# An antibody Fv against a Streptomyces carbohydrate-binding protein

Our target was a carbohydrate-binding protein from an unclassified Streptomyces, or possibly one domain of it.

Target sequence: MTRAENFDDYGAISLVDESKASGTAVSATADGAWLKFTDARLITGASTVTARLAGAAGTLQVRPGSPTGRLLGTAHFDGTSSPYSYDTVTAPLTGAAKGVRNVCLVLSKGLRLSTFNLGPVSGG

Starting antibody Fv: VH: QVQLQQSGAELMKPGASVKISCKATGYTYTDDYAEWVKQRPGHGLEWIGEILTSEGDTNYNEKFKGKATFTADTSSNTAYMQLSSLTSEDSAVYYCARNIHTRRIPGFYWGQGTSVTVSS VL: DIKMTQSPSSMYASLGERVTITCKASQDILNFLSWFQQKPGKSPKTLIYRATNLADGVPSRFSGSGSGQDYSLTISSLEYEDMGIYYCLQFNESPHTFGSGTKLEIK

This is the structural model for those sequences.
């Protein structure tokens, strides 16, 4: 599990409360908002992305290296009734980005992301 | 000042190969893709593909697989495109570009273009 | 492939006129769209990156707008130097695809 606020670089992102009581999440302030995580090697061997999301319906994309890198996968989120109500979505990733150490998440406007994980498909 | 400098014009014979260079200056951050674009009169602009200059991850337009091969040298911040088995259809101006997504130097930057002419 | 439908293919406009050029993508491209101007014999010049951001050194009369599938470039008051061909490019998905271009001429 990776905390969304532990990014190394970003665009069109605001830090927000994860809940009314505690925690931090990130909110996309525009379509194409992005987070970069460096030196993580997160995408090597990964076949899924799992993301804990709240807020507006939309998408989360996974790309190697840069927010405009080749699209590895898209998680579709149906939205929740409040910015503090979270659902977890899982999507497949196609192809490993061999040797690439950086991963970018690209968000549609209004998504709130608390955590994500890049990993193998469960039940294997 | 981000600047992209491409190698000079090339006059080539059919069946030969050519290698075009694109050196980026004005920044030291190399975690971006170098883009390659073909322009012919009457064919508009065509995206050939891209390479992640720091790690070598490549992504080709299917139309150009087998025609174009990308490499990069991170120490000189230079991207390369090799075109193989040249025909008259490969006569065009070729551009490199950098689509940079950082907070410091965001933008889409173009090289000056490299004319390739393949004699009939 | 994402098809980019650019309109109009050509136009004439008067100095000082407001000009709008549009690109429609065949699917959502998440503001991953740039606008370029190209003059004869020159490389493209970036006007707008990521749909709405004015590139450095570009006059403030240029603006980009839109979201989802529908994007526009606006010149608020046309200047003689604005003649040229305008292109959009989507870079959300491979292959990246250009609009077919809009030739802008001053009458």
């Amino acid at each position: 599990m990776t905390r969304a606020e532990n990014f190394d670089d970003y665009g069109a992102i605001s830090l927000v409360d994860e809940s009314k009581a505690s925690g931090t999440a990130v909110s996309a302030t525009a379509d194409g908002a992005w987070l970069k995580f460096t030196d993580a090697r997160l995408i090597t061997g990964a076949s899924t992305v799992t993301a804990r999301l709240a807020g507006a319906a939309g998408t989360l994309q996974v790309r190697p290296g840069s927010p405009t890198g080749r699209l590895l996968g898209t998680a579709h989120f149906d939205g929740t009734s409040s910015p503090y109500s979270y659902d977890t979505v899982t999507a497949p990733l196609t192809g490993a980005a061999k040797g690439v150490r950086n991963v970018c998440l690209v968000l549609s406007k209004g998504l709130r992301l608390s955590t994500f994980n890049l990993g193998p498909v469960s039940g294997g | 000042q981000v600047q992209l400098q491409q190698s000079g014009a090339e006059l080539m014979k059919p069946g030969a190969s050519v290698k075009i260079s694109c050196k980026a200056t004005g920044y030291t951050y190399t975690d971006d893709y170098a883009e390659w674009v073909k322009q012919r009169p009457g064919h508009g602009l065509e995206w050939i593909g891209e390479i992640l200059t720091s790690e070598g991850d490549t992504n080709y337009n299917e139309k150009f697989k087998g025609k174009a091969t990308f490499t990069a040298d991170t120490s000189s911040n230079t991207a390369y495109m090799q075109l193989s088995s040249l025909t008259s259809e490969d006569s065009a101006v070729y551009y490199c570009a950098r689509n940079i997504h950082t907070r410091r130097i965001p933008g889409f930057y173009w090289g000056q273009g490299t004319s390739v002419t393949v004699s009939s | 492939d994402i098809k980019m439908t650019q309109s109009p293919s050509s136009m004439y406009a008067s100095l000082g006129e407001r000009v709008t050029i549009t690109c429609k993508a065949s699917q959502d491209i998440l503001n991953f769209l740039s606008w370029f101007q190209q003059k004869p014999g020159k490389s493209p010049k970036t006007l707008i990156y990521r749909a709405t951001n004015l590139a450095d050194g570009v006059p403030s009369r240029f603006s980009g707008s839109g979201s989802g599938q529908d994007y526009s470039l606006t010149i608020s008051s046309l200047e003689y130097e604005d003649m040229g061909i305008y292109y959009c490019l989507q870079f959300n998905e491979s292959p990246h695809t250009f609009g077919s271009g809009t030739k802008l001429e001053i009458k």

Residues were numbered sequentially along each chain, without an antibody numbering scheme. The site combined strand residues, including Asp9, Tyr10, Trp34, Lys36, Gln61 and Arg63, with a loop running from Gly65 to Leu71 and a nearby loop carrying Arg101.

All the structures and binding outcomes here were computed, and none was measured. A script chose the swaps, and each candidate was compared with the baseline, the best design up to that point.

## The heavy-chain loops and the charged residues

If the binder took on heavy-chain E55S+D57F+R103K, the prediction said, its engagement with the target would be severely impaired. In CDR-H2, Glu55 and Asp57 had formed salt bridges with the target's Arg101 and Arg70, while Arg103 in CDR-H3 had paired with its Asp9. Removing both acids plausibly hurt, but the candidate could not be placed reliably, and no swap could be singled out.

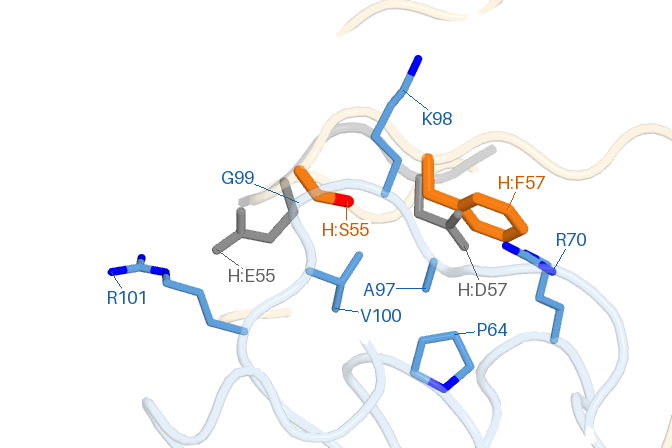
Heavy-chain D57F+E55S laid onto the baseline pose near the target's Arg70, Val100 and Arg101, with old side chains gray, new ones orange and target residues blue. In every panel, a dashed line is a polar contact in that particular model; the text goes by what most predictions agree on, which may be fewer bonds.

On the next prediction, heavy-chain D31E+Y33R with light-chain F32Y made binding much weaker. In CDR-H1, Asp31 had engaged the target's Lys36 and Asn102, and Tyr33 had hydrogen-bonded to the backbone of its Pro64. Light-chain Phe32 had rested against the target's Arg63 and Val106. An added arginine may have been unwelcome near so many basic residues, though no trustworthy structure emerged to check that.

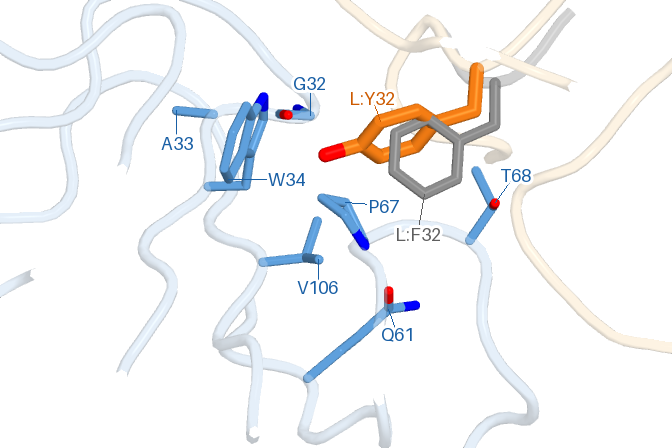
Light-chain F32Y laid onto the baseline pose near the target's Trp34, Gln61, Thr68 and Val106.

We tried heavy-chain Y29F+D57E+R103G, and modelled binding dropped sharply. Tyr29 had made no consistent contact, and glutamate kept the charge at 57. Glycine, however, removed the side chain that had reached the target's Asp9 and Tyr10. That made R103G a natural suspect, but the candidate's placement was too uncertain to say more.

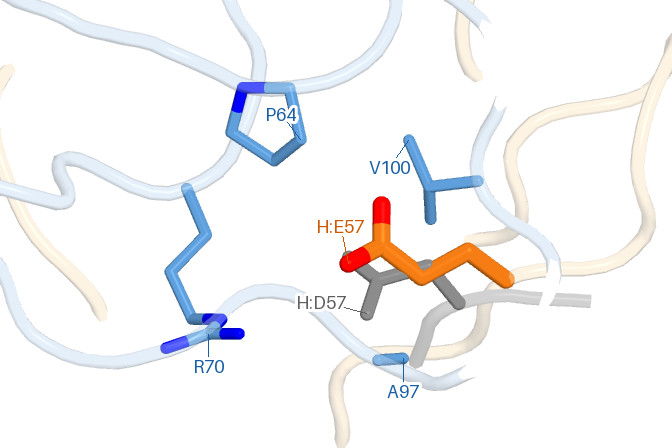
Heavy-chain D57E near the target's Pro64, Arg70, Ala97 and Val100.

Now, when it came to heavy-chain D57E alone, predicted binding got worse. The longer acid kept the salt bridge to the target's Arg70 and the contact with Val100, and it also reached Ala97. Elsewhere, heavy-chain Tyr33 lost touch with the target's Ser66. Those small shifts did not clearly explain the loss. It was milder than the preceding one, suggesting that Y29F, R103G or both had added to the damage there.

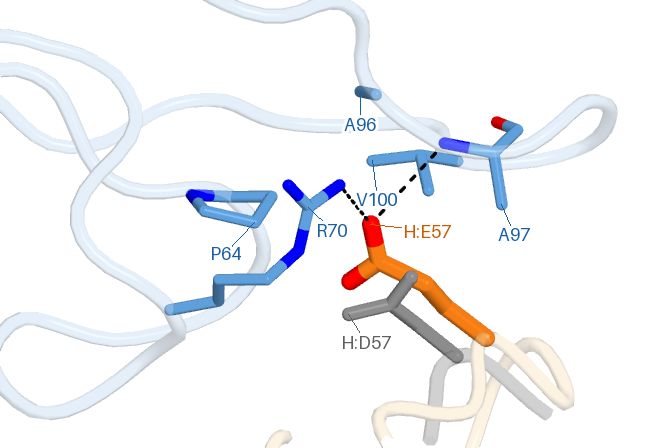
Heavy-chain D57E beside the target's Arg70, Ala96, Ala97 and Val100.

## Around Arg63 and the Thr68 loop

My read on light-chain N92W, from the model, was a large loss in affinity. Asn92 in CDR-L3 had hydrogen-bonded to the target's Gln61 and Arg63, with its backbone also bonding to Arg63. The tryptophan version found no dependable binding arrangement. I inferred that the bulky indole ring did not fit so close to the target's strand.

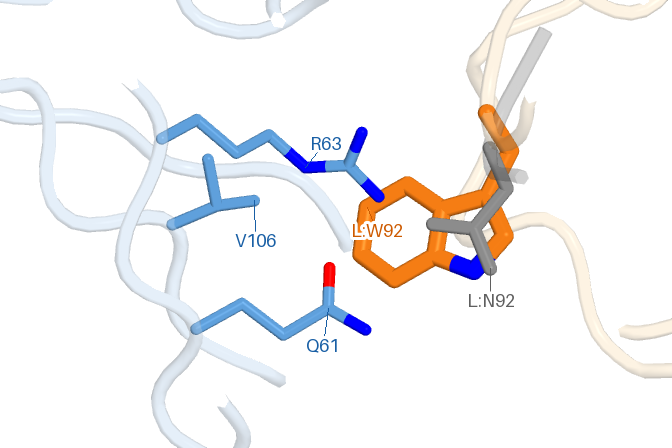
Light-chain N92W near the target's Gln61, Arg63 and Val106.

What heavy-chain D31E+E55R with light-chain F91L produced was far weaker predicted binding. The swaps lengthened the acid facing the target's Lys36, reversed the charge facing its Arg101, and removed a ring that had leaned on its Thr68. Repulsion between arginines was a reasonable guess, but the complex was unresolved and the effects were inseparable.

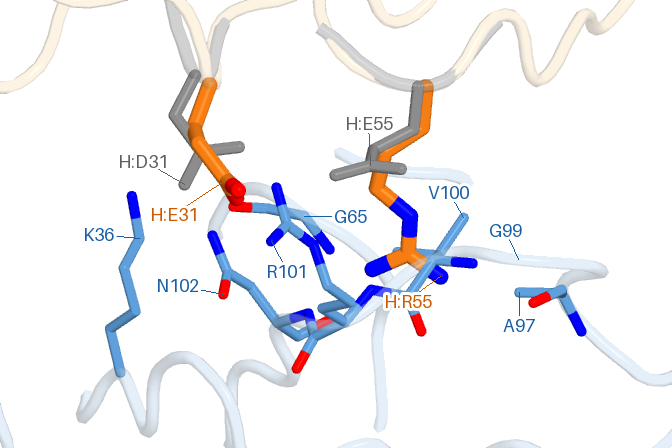
Heavy-chain E55R+D31E laid onto the baseline pose near the target's Lys36, Arg101 and Asn102.

If the binder took on heavy-chain L52Y+D57Y+N99G, its engagement was expected to be badly impaired. Leu52 had sat against the target's Gly65 and Val100, Asp57 had paired with its Arg70, and Asn99 in CDR-H3 had touched its Thr68. The tyrosines may have crowded CDR-H2 while glycine withdrew support from Thr68, although the model settled on no convincing structure.

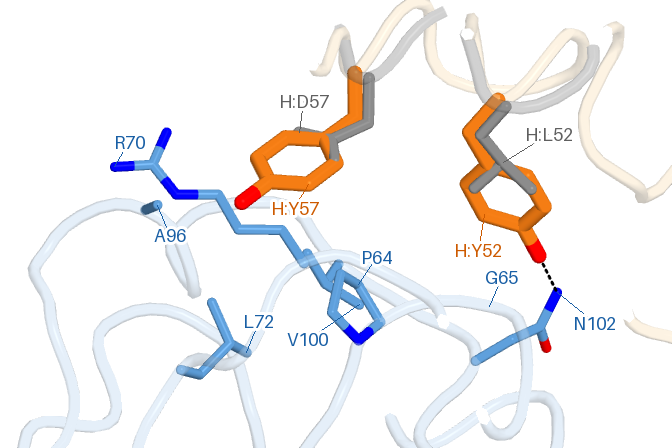
Heavy-chain D57Y+L52Y near the target's Gly65, Arg70 and Val100.

On this prediction, heavy-chain Y33F+N99K+H101F with light-chain N92L made binding stronger. Lys99 hydrogen-bonded to the target's Thr68, where asparagine had only touched it. Phe101 kept the histidine's contacts with Trp34, Pro67 and Thr68, a partly nonpolar patch that plausibly suited a hydrophobic ring. Phe33 retained the target's Ser66 but gave up Gly69 and the bond to Pro64, and Leu92 kept only its backbone bond to Arg63.

The neighbors shifted too. Light-chain Glu93 gained a salt bridge with the target's Arg63, and light-chain Leu30 gained a backbone bond with its Gly32. Heavy-chain Asp57 let go of Arg70, and both CDR-H2 acids left Val100. The credit belonged to the swaps as a group, and all four entered the baseline.

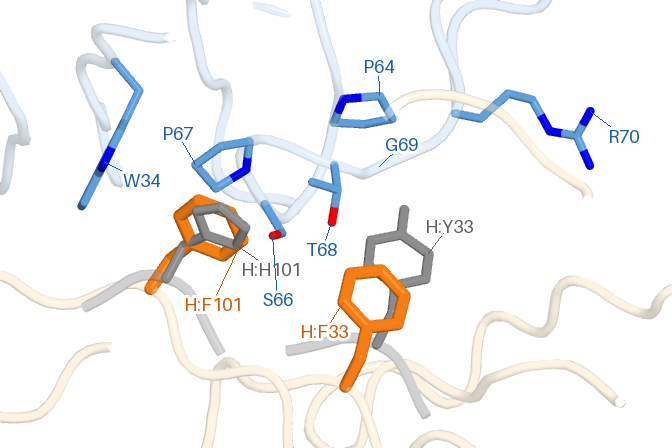
Heavy-chain H101F+Y33F near the target's Trp34 and its loop from Pro64 to Arg70.

## From CDR-H2 to the Trp34 patch

We tried heavy-chain D57E on this baseline, and binding held about steady, per the model. Asp57 was now paired with the target's Arg101, and glutamate made the same salt bridge. A swap that had been costly earlier was thus neutral here, perhaps because the acid had a different partner. The baseline kept aspartate.

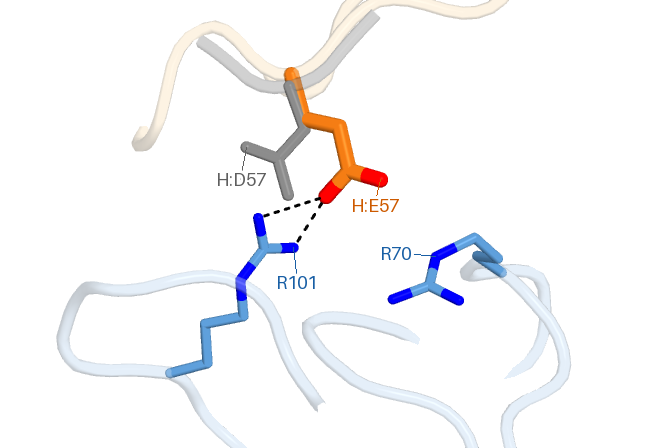
Heavy-chain D57E with the target's Arg70 and Arg101.

When it came to heavy-chain T102I, predicted binding got much worse. Thr102 had only grazed the target's Asp9 and Trp34, and the isoleucine version could not be positioned with any certainty. Such faint contacts did not explain so large an effect. The hydroxyl or the smaller size may have helped shape CDR-H3 between Phe101 and Arg103.

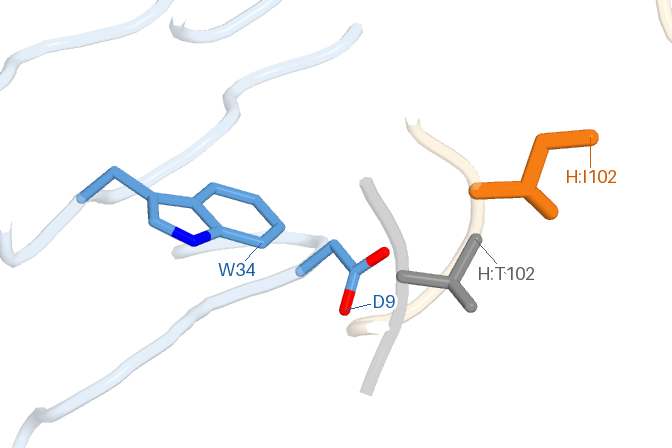
Heavy-chain T102I near the target's Asp9 and Trp34.

My read on heavy-chain F101D+R103K with light-chain F91H+L92N was a steep loss in computed affinity. Asp101 kept the target's Pro67 but lost Trp34 and Thr68. Lys103 lay against Trp34, giving up arginine's contacts with Asp9 and Tyr10. His91 still touched Thr68, and Asn92 recovered its hydrogen bonds to Gln61 and Arg63.

Elsewhere, heavy-chain Asp57 regained the target's Arg70, while heavy-chain Lys99 lost its bond to Thr68. The recovered polar contacts evidently did not compensate, and I suspected the weakened CDR-H3 grip, though no swap was tested alone.

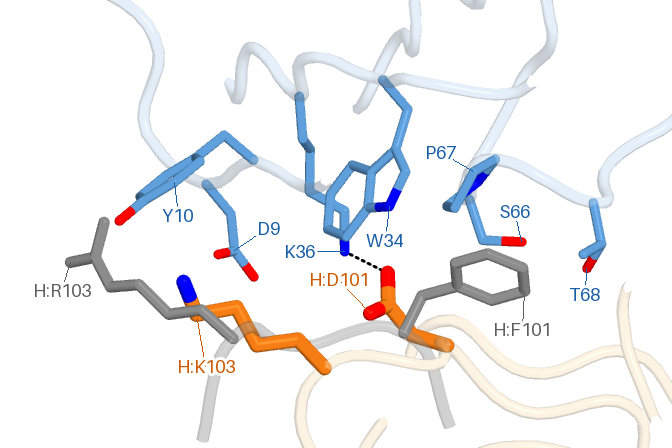
Heavy-chain F101D+R103K near the target's Asp9, Tyr10, Trp34, Pro67 and Thr68.

What heavy-chain F101Y+R103L with light-chain L30P+R50Y produced was much weaker modelled binding. Tyrosine added a hydroxyl at the target's Trp34 patch, and leucine could not pair with its Asp9. Light-chain Leu30 and Arg50 had both hydrogen-bonded to the backbone of the target's Gly32, and proline has no amide hydrogen to donate. Any of these could have mattered, and there was no credible complex to inspect.

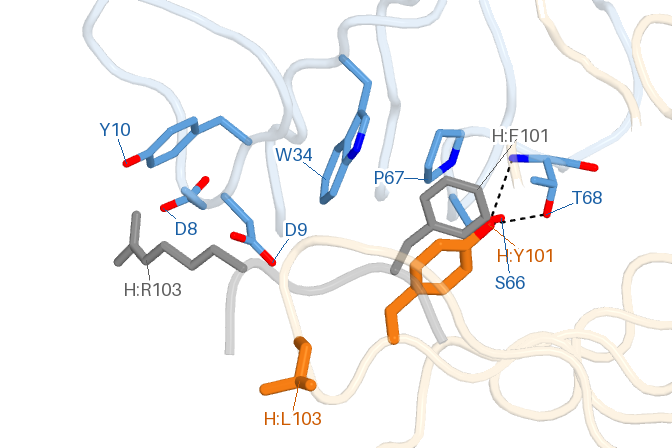
Heavy-chain F101Y+R103L near the target's Asp9, Tyr10, Trp34 and Pro67.

## CDR-L3 and CDR-H2

If the binder took on light-chain E93Y, its engagement with the target was predicted to be enhanced. Glu93 had formed a salt bridge with the target's Arg63, whereas tyrosine hydrogen-bonded to Gln61 and lay against Leu71. Light-chain Leu92 also settled onto Arg63, and the backbone of heavy-chain Thr58 bonded to Arg70. A ring offering both nonpolar surface and a hydroxyl apparently suited this spot better than a charge did. This single swap joined the baseline.

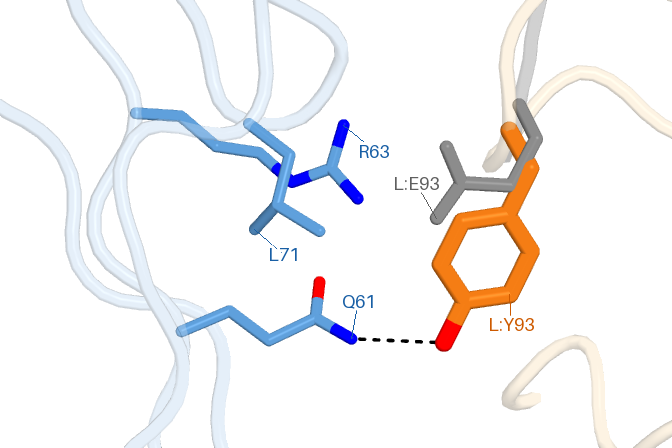
Light-chain E93Y near the target's Gln61, Arg63 and Leu71.

On this prediction, heavy-chain L52E+D57E with light-chain H96Y made binding stronger. In this baseline, Leu52 had only brushed the target's Gly65, and Asp57 had scarcely reached its Arg70. Now Glu52 formed a salt bridge with Arg101 and Glu57 formed one with Arg70. Tyr96 came lightly against Thr68, where histidine had made no lasting contact. The new Thr58 bond and Leu92 side-chain contact disappeared. Giving each arginine an acid was the likeliest explanation, although the contributions were not separated. All three swaps were kept.

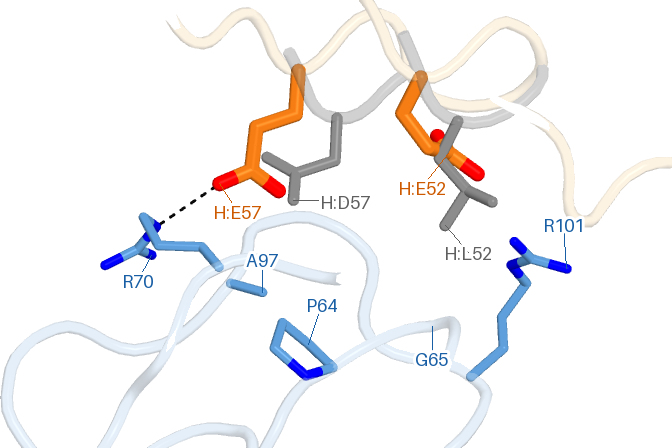
Heavy-chain D57E+L52E near the target's Gly65, Arg70 and Arg101.

## What the target wanted

That last candidate was the best overall, with a confidently modelled interface and far stronger predicted binding than the start. It carried heavy-chain Y33F+L52E+D57E+N99K+H101F and light-chain N92L+E93Y+H96Y.

Final design: VH: QVQLQQSGAELMKPGASVKISCKATGYTYTDDFAEWVKQRPGHGLEWIGEIETSEGETNYNEKFKGKATFTADTSSNTAYMQLSSLTSEDSAVYYCARKIFTRRIPGFYWGQGTSVTVSS VL: DIKMTQSPSSMYASLGERVTITCKASQDILNFLSWFQQKPGKSPKTLIYRATNLADGVPSRFSGSGSGQDYSLTISSLEYEDMGIYYCLQFLYSPYTFGSGTKLEIK

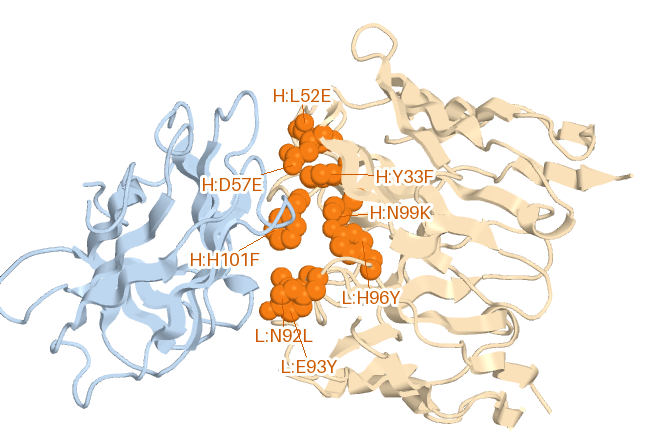
The whole final complex, with the target pale blue, the binder pale orange and the side chains that differ from the start as orange spheres.

The predictions favored acids facing the target's basic residues: heavy-chain Asp31 at Lys36, Glu52 at Arg101 with Glu55 alongside, and Glu57 at Arg70. The best length at position 57 depended on its surroundings.

In heavy-chain CDR-H3, they favored Lys99 bonding to the target's Thr68, a hydrophobic ring at 101 against Trp34 and Pro67, and threonine at 102. Arg103, which ended up against Tyr10 and bonded to its backbone, was replaced only in losing combinations.

On the light chain, the favored design kept Phe32 and Phe91 against the target's Thr68, with backbone bonds from Leu30 to Gly32 and from Leu92 to Arg63. Tyrosine at 93, spanning Gln61 and Leu71, was the one gain traced to a single swap.

The clearest things to avoid were tryptophan at light-chain 92 and isoleucine at heavy-chain 102, each a large predicted loss alone. With less certainty, since these came in groups, the predictions also argued against stripping the CDR-H2 acids or putting a charge at heavy-chain 101.